User: The target is the ribbon-helix-helix protein CopG domain-containing protein from unclassified Caudoviricetes.

Target sequence: MTGIRVYTLLTPGQKAELTALAAKLDRSVSYLIGRAIKDHIGGRARYSSAEATKKVFTRTDKETADRVKAVAAANSVHEWEVVNAAVETYLEAQN

Starting antibody Fv, numbered sequentially along each chain: VH: EVQLQESGAELMKPGASVKISCKATGYTFTEAWIEWIKQRPGHSLEWIGEIDPGDGETYYNEKVKGKVTFTADASSNTAYMQLSSLTSEDSAVYYCARNDDGMDYWGQGTTLTVSS VL: DIELTQSPATLSVTPGDSVSLSCRASQSVGQKLHWYQQKSHESPRLLIKYASKRESGIPSRFSGSGSGTDFTLSINSVETEDFGVYFCQQNYAIPITFGGGTKLDIK

In silico complex, binder last:
Amino acid sequence: MTGIRVYTLLTPGQKAELTALAAKLDRSVSYLIGRAIKDHIGGRARYSSAEATKKVFTRTDKETADRVKAVAAANSVHEWEVVNAAVETYLEAQN
Amino acid sequence: EVQLQESGAELMKPGASVKISCKATGYTFTEAWIEWIKQRPGHSLEWIGEIDPGDGETYYNEKVKGKVTFTADASSNTAYMQLSSLTSEDSAVYYCARNDDGMDYWGQGTTLTVSS
Amino acid sequence: DIELTQSPATLSVTPGDSVSLSCRASQSVGQKLHWYQQKSHESPRLLIKYASKRESGIPSRFSGSGSGTDFTLSINSVETEDFGVYFCQQNYAIPITFGGGTKLDIK
Repeated sequence: MTGIRVYTLLTPGQKAELTALAAKLDRSVSYLIGRAIKDHIGGRARYSSAEATKKVFTRTDKETADRVKAVAAANSVHEWEVVNAAVETYLEAQN
Repeated sequence: EVQLQESGAELMKPGASVKISCKATGYTFTEAWIEWIKQRPGHSLEWIGEIDPGDGETYYNEKVKGKVTFTADASSNTAYMQLSSLTSEDSAVYYCARNDDGMDYWGQGTTLTVSS
Repeated sequence: DIELTQSPATLSVTPGDSVSLSCRASQSVGQKLHWYQQKSHESPRLLIKYASKRESGIPSRFSGSGSGTDFTLSINSVETEDFGVYFCQQNYAIPITFGGGTKLDIK
């Protein structure tokens, strides 16, 4: 594993939800972002960047980082927007 | 006005352990990762590892496996690096740095001397 | 591990000269390559981030270029305060790695 650094921007609400979930699962926010990318990338028809101001990071493998890049290119959006959408889908799935 | 203040120089004997502190001020401590870097005299910079102060997640250089432990205390805005089983190879200056799209702020360095 | 090879190891120049410092990565880091200056007995100072973006407060005589594996730091009209060691650093993957440094000396 190469530990590729990947970031996103989260809304304050998304960050609060993810932080609470991480605490509940005894995991890091970084770990949950990594799971969100692996499990939910490309699962959205639309990408939103509204009010996303909180920068957060994870480290992932090269294959996953390349998938983020490919999906971003295919949809003409930034990589961080692809990750944001994956996090939102992940959070919705946890309900 | 971001500042990283490291603890003072250490003179240690082989086999001992030491804990170096890095107190952060001027920004939200949990929003950027802290990197730890070693520099031996006349050598380049060597990355030891990093910690996410928000949740304590750590990544270590494989070369320091079993030697180094990072912790962070959000209540005091302080990151710590513990080095164990000290040898003369551990004599160096140790820096902490904030990684926010580059290591934009560095501590002043902690000189560790390990001598019998 | 991504190895960064800096060349030359030392540059001896007269103030007013223009110089270029090379950093080559053993594999692509995209643009996640940063440049630092370290003066004697001081902490490193971030100069250029993402290959080409000057950090706030860095004089315009410093510039960076490159992408992937080949990167250059340029100093246009070196001043006496610029002497020291320059390091490149990749921020793409762990382990984070630094180049061996280029020492900029007065001739």

Expert: Every structure and effect described here is computed by a predictive model, not measured.

User: Characterise the binding outcome of heavy Tyr59Gln.

Expert: Predicted binding is severely impaired. The tyrosine rests against target Arg59, and glutamine may lack the broad face needed to support it. The mutant cannot be placed reliably, so its contacts are unknown.

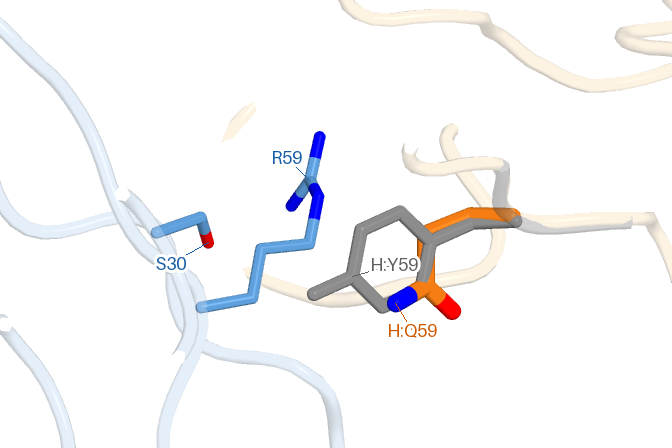
Heavy Tyr59Gln is overlaid on the earlier pose near target Ser30 and Arg59, with the old side chain gray, the new orange and target residues blue. In every panel, a dashed line is a polar contact in that particular model; only those that persist from model to model count as bonds in the text.

User: Would light Ile94Asp leave the antibody binding any differently?

Expert: Yes, much more strongly in the prediction, and this becomes the working design. Isoleucine lies against target Gly3 and Arg59. Aspartate keeps the backbone hydrogen bond to Gly3, loses the one to target Thr2, and forms salt bridges with target Arg5 and Arg59, which probably explain the gain. The antibody also shifts, letting heavy Thr30 and Glu31 hydrogen-bond to the target strand from Thr53 to Lys55.

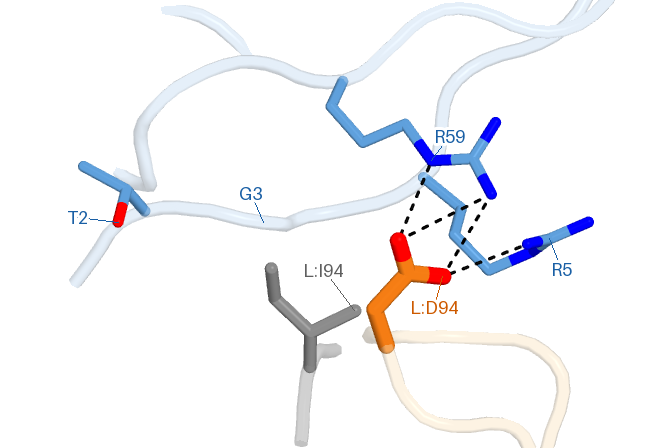
Light Ile94Asp is shown with target Thr2, Gly3, Arg5 and Arg59.

User: Does the mutant with heavy Tyr59Phe and light Tyr92Trp show enhanced affinity over the working design?

Expert: No, predicted affinity is greatly diminished. Both new rings keep the old contacts, heavy 59 with target Arg59 and light 92 with target Ile4 and Arg5. However, the pose moves, and heavy Thr30 and Glu31 lose their hydrogen bonds to the strand. Neither mutation can be blamed individually.

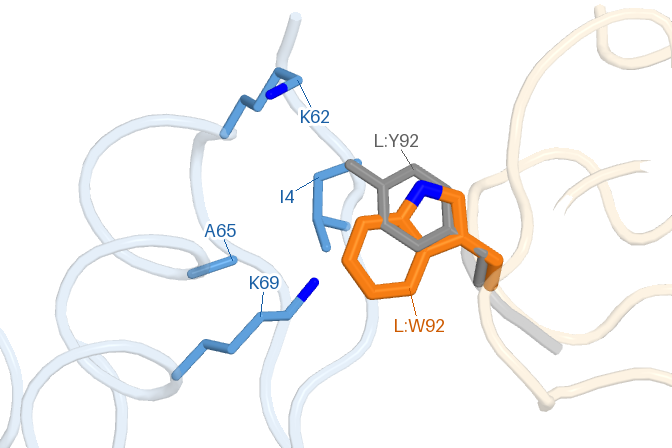
Light Tyr92Trp is shown with target Ile4, Lys62, Ala65 and Lys69.

User: Will light Asn91Asp let the antibody engage the target more strongly?

Expert: Yes, it is predicted to, and the mutation is carried forward. Asparagine hydrogen-bonds to target Arg5, whereas aspartate only grazes it, though light Asp94 now settles against that arginine. The contacts do not clearly explain the gain; extra negative charge near Arg5 may help.

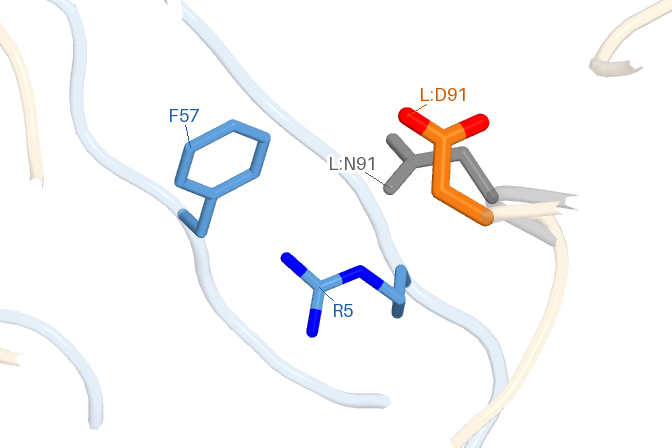
Light Asn91Asp is shown with target Arg5 and Phe57.

User: Heavy Glu31Ser with heavy Trp33Lys: keep or toss?

Expert: Toss; modelled binding worsens sharply. Serine loses the glutamate's hydrogen bonds to target Thr53 and Lys55. Lysine still meets target Phe57, but gives up the tryptophan's contacts with target Val56 and the Lys55 backbone, and brings positive charge close to target Arg59. Either mutation could be responsible.

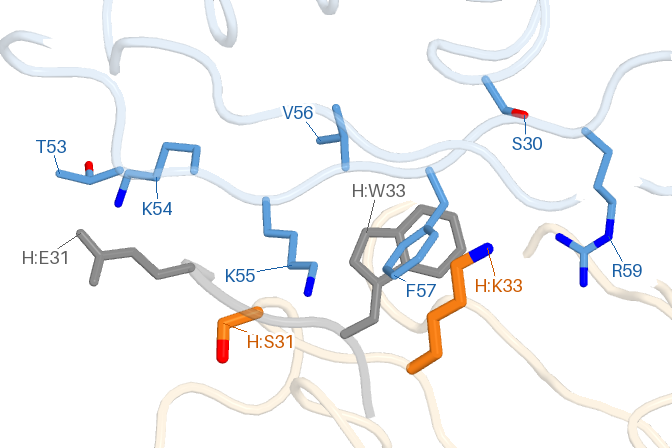
Heavy Glu31Ser and Trp33Lys are shown with target Thr53 through Phe57 and Arg59.

User: Would light Lys32Glu make the antibody better?

Expert: Probably not; the prediction is far worse. This CDR-L1 lysine donates a hydrogen bond to the backbone of target Arg5. Glutamate cannot, and finds no lasting contact. That bond seems to matter more here than adding negative charge against a basic surface.

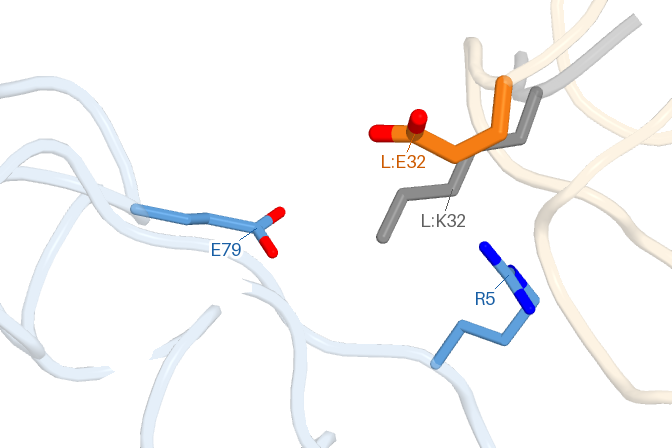
Light Lys32Glu is shown with target Arg5 and Glu79.

User: Characterise the binding outcome of light Asp94Tyr.

Expert: Computed binding is heavily impaired. Tyrosine still touches target Arg5 and Arg59 and hydrogen-bonds to Arg5, but both salt bridges disappear, as does the one from heavy Glu50 to target Arg59. A neutral ring apparently cannot stand in for the charge.

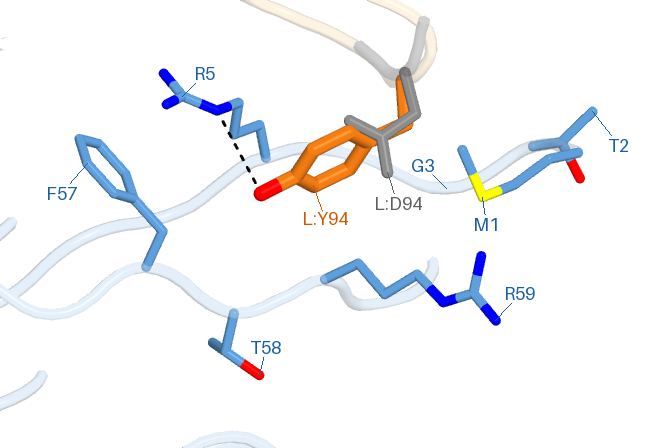
Light Asp94Tyr is shown with target Gly3, Arg5, Phe57 and Arg59.

User: Would light Tyr50Phe bind any differently from the working design?

Expert: No, essentially no differently as modelled, so tyrosine stays. It only brushes target Tyr7 and Lys55 from CDR-L2, and phenylalanine makes no persistent contact, suggesting that the hydroxyl contributes little.

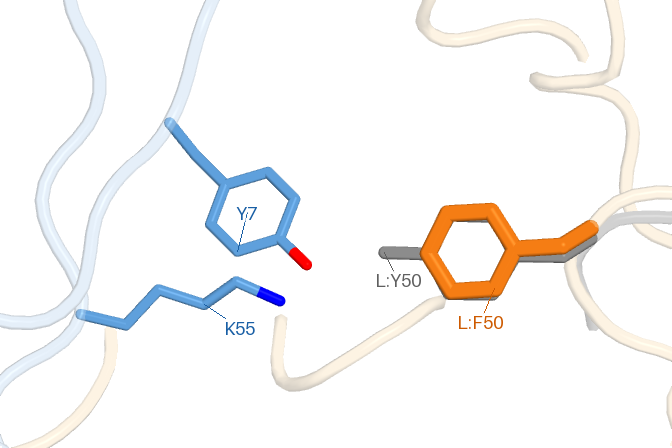
Light Tyr50Phe is shown with target Tyr7 and Lys55.

User: Does heavy Asp100Tyr with light Tyr50Lys show enhanced affinity?

Expert: Yes, predicted affinity is enhanced, and both mutations join the working design. In CDR-H3, the aspartate scarcely reaches target Lys55. Tyrosine lies against target Leu9 and Lys55, hydrogen-bonds to the target Thr53 backbone, and bonds to Lys55 through its own backbone, although heavy Asp101 loses its salt bridge to that lysine. Light Lys50 merely skims target Tyr7. The contacts point to the new tyrosine, but this pair alone cannot assign credit.

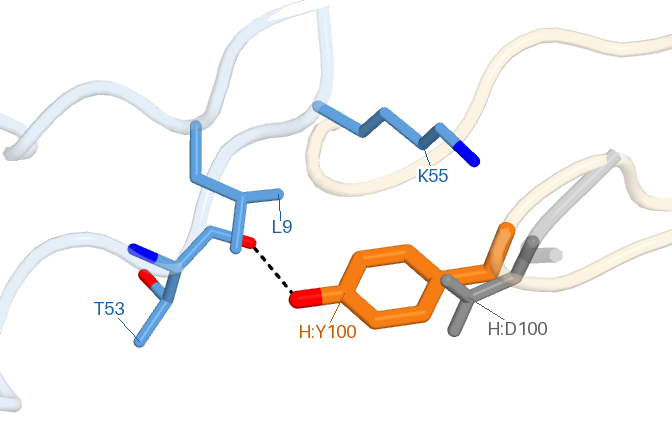
Heavy Asp100Tyr is shown with target Leu9, Thr53 and Lys55.

User: Will heavy Glu57Gln with heavy Tyr100Ile let it engage more strongly?

Expert: No, far less strongly, by the prediction. In CDR-H2, glutamate hydrogen-bonds to target Ser28 and Ser30, while glutamine holds only Ser28. Isoleucine retains the backbone bond to target Lys55 but loses the tyrosine's packing and its bond to target Thr53. Both losses may contribute.

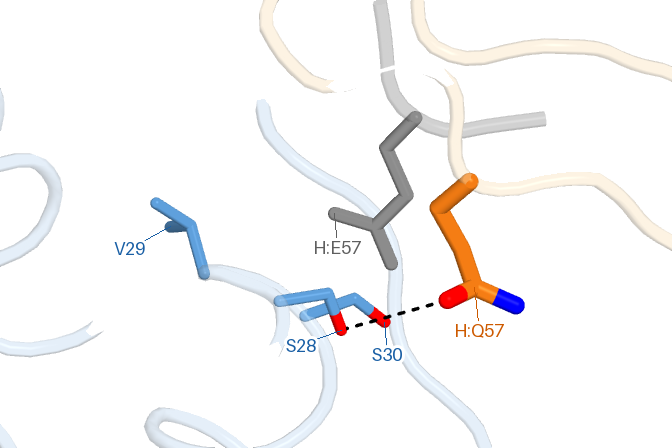
Heavy Glu57Gln is shown with target Ser28, Val29 and Ser30.

User: Heavy Tyr100Glu: keep or toss?

Expert: Toss; expected binding falls steeply. Glutamate gives up the contacts with target Leu9 and Thr53 and hardly meets target Lys55. Salt bridges form elsewhere, from heavy Asp52 to target Lys54 and heavy Asp101 to target Lys55, but they do not appear to make up for the ring.

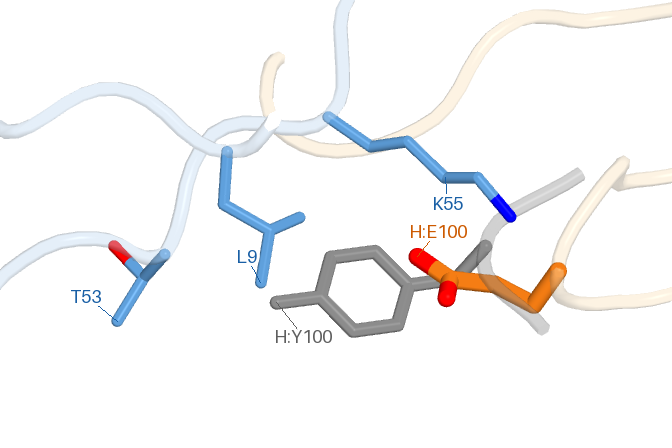
Heavy Tyr100Glu is shown with target Leu9, Thr53 and Lys55.

User: Would heavy Glu57Ile make the antibody better?

Expert: Probably not; it looks worse in the model. Isoleucine still leans on target Ser28, but its nonpolar side chain cannot accept hydrogen bonds from target Ser28 and Ser30 as glutamate does. That is the likely cost, along with a lost salt bridge between heavy Asp55 and target Lys15.

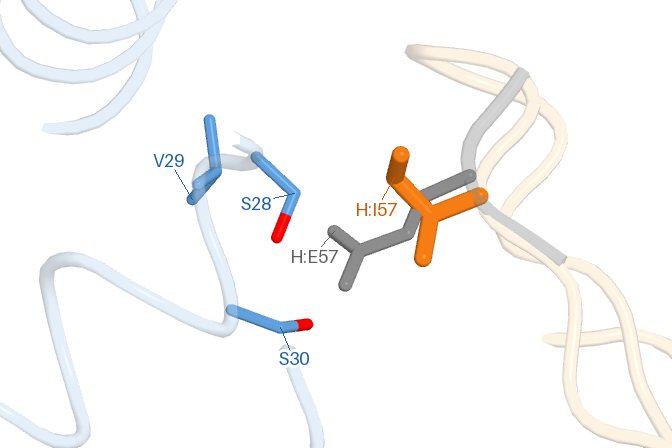
Heavy Glu57Ile is shown with target Ser28, Val29 and Ser30.

User: Characterise the binding outcome of light Ala93Pro.

Expert: Binding is predicted to be greatly impaired. Alanine fits against target Ile4, whereas proline makes only glancing contact with target Gly3. Heavy Thr30 and Glu31 lose contacts too. Proline's rigid ring may distort CDR-L3, where both neighbouring residues form backbone hydrogen bonds with the target.

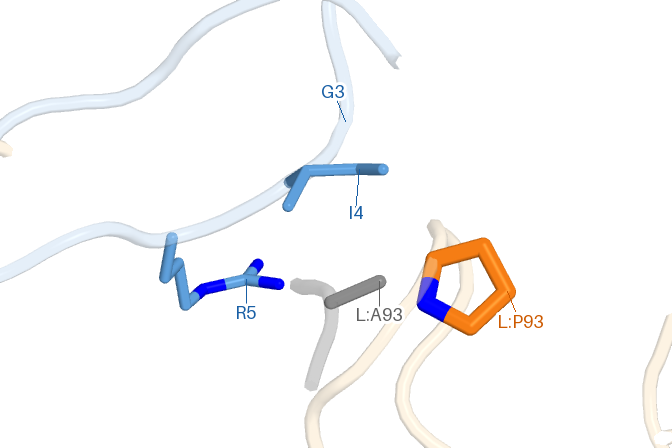
Light Ala93Pro is shown with target Gly3, Ile4 and Arg5.

User: Would light Asp94Val leave it binding any differently?

Expert: Yes, much more weakly as computed. Valine preserves the backbone bond to target Gly3 and touches target Arg59, but the salt bridges to target Arg5 and Arg59 vanish and the pose changes. As with isoleucine and tyrosine, the missing charge is the likely cause.

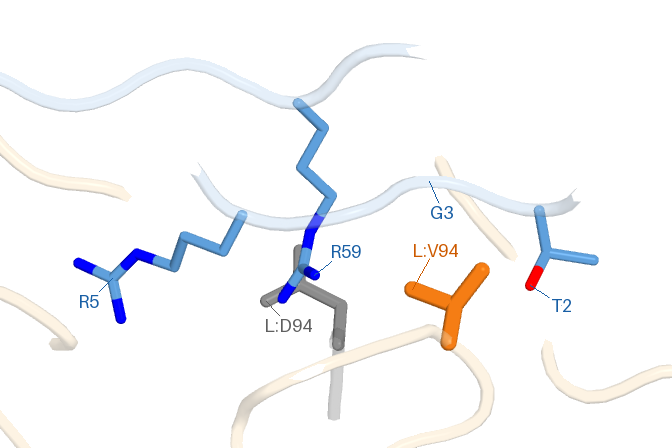
Light Asp94Val is shown with target Thr2, Gly3, Arg5 and Arg59.

User: Does heavy Tyr100Asp show enhanced affinity over the working design?

Expert: No, predicted affinity is diminished. Aspartate forms a salt bridge with target Lys55 but loses the tyrosine's packing and hydrogen bonds. Because light Lys50 remains, this reversal isolates heavy Tyr100 and supports a benefit from the tyrosine itself.

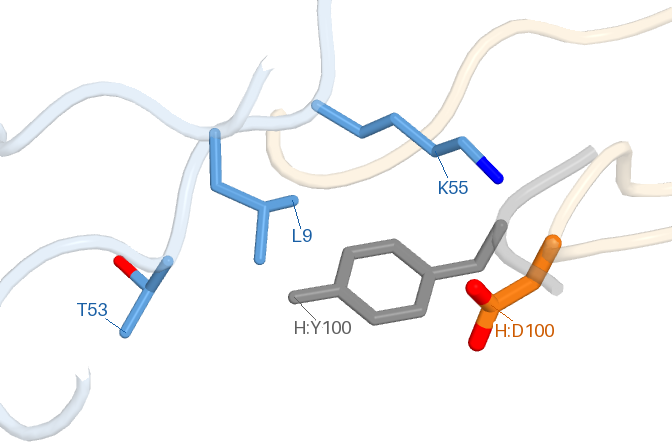
Heavy Tyr100Asp is shown with target Leu9, Thr53 and Lys55.

User: Which design comes out best overall?

Expert: The one carrying heavy Asp100Tyr and light Tyr50Lys, Asn91Asp and Ile94Asp. It is predicted to bind far better than the start, with a confidently modelled interface.

Final sequence: VH: EVQLQESGAELMKPGASVKISCKATGYTFTEAWIEWIKQRPGHSLEWIGEIDPGDGETYYNEKVKGKVTFTADASSNTAYMQLSSLTSEDSAVYYCARNYDGMDYWGQGTTLTVSS VL: DIELTQSPATLSVTPGDSVSLSCRASQSVGQKLHWYQQKSHESPRLLIKKASKRESGIPSRFSGSGSGTDFTLSINSVETEDFGVYFCQQDYADPITFGGGTKLDIK

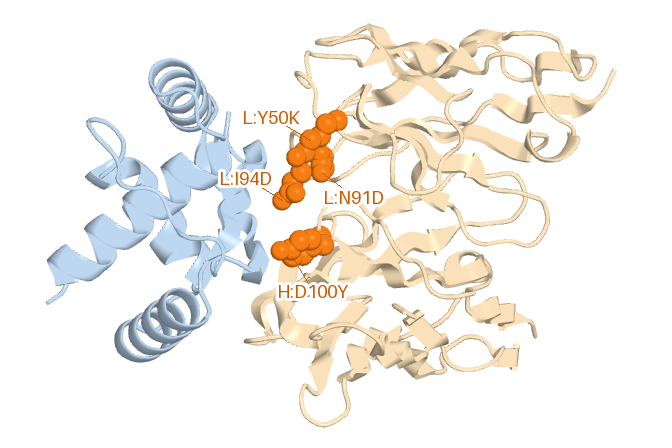
The whole final complex is shown with the target pale blue, the antibody pale orange and the mutated side chains as orange spheres.

User: What does this target want from a binder?

Expert: The predictions favor acidic side chains around target Arg5 and Arg59: above all aspartate at light 94, alongside heavy Glu50 and nearby light Asp91. They also favor backbone pairing with the target's strands, through light Tyr92, light Asp94 and heavy Glu31, with light Ala93 against target Ile4 and light Lys32 donating a hydrogen bond to the target Arg5 backbone.

Aromatic rings supply much of the modelled packing: heavy Tyr100 on target Leu9 and Lys55, heavy Tyr59 on target Arg59, and heavy Trp33, changed only in a pair, on target Val56 and Phe57. Heavy 57 does best as glutamate, bonding to both target Ser28 and Ser30. Light 50 appears peripheral.

The predictions argue against neutral residues at light 94, proline at light 93, glutamine at heavy 59 and a nonpolar side chain at heavy 57. They also discourage adding acids just because the site is basic: at light 32 and heavy 100, acids fare worse than the lysine and tyrosine that make specific contacts there.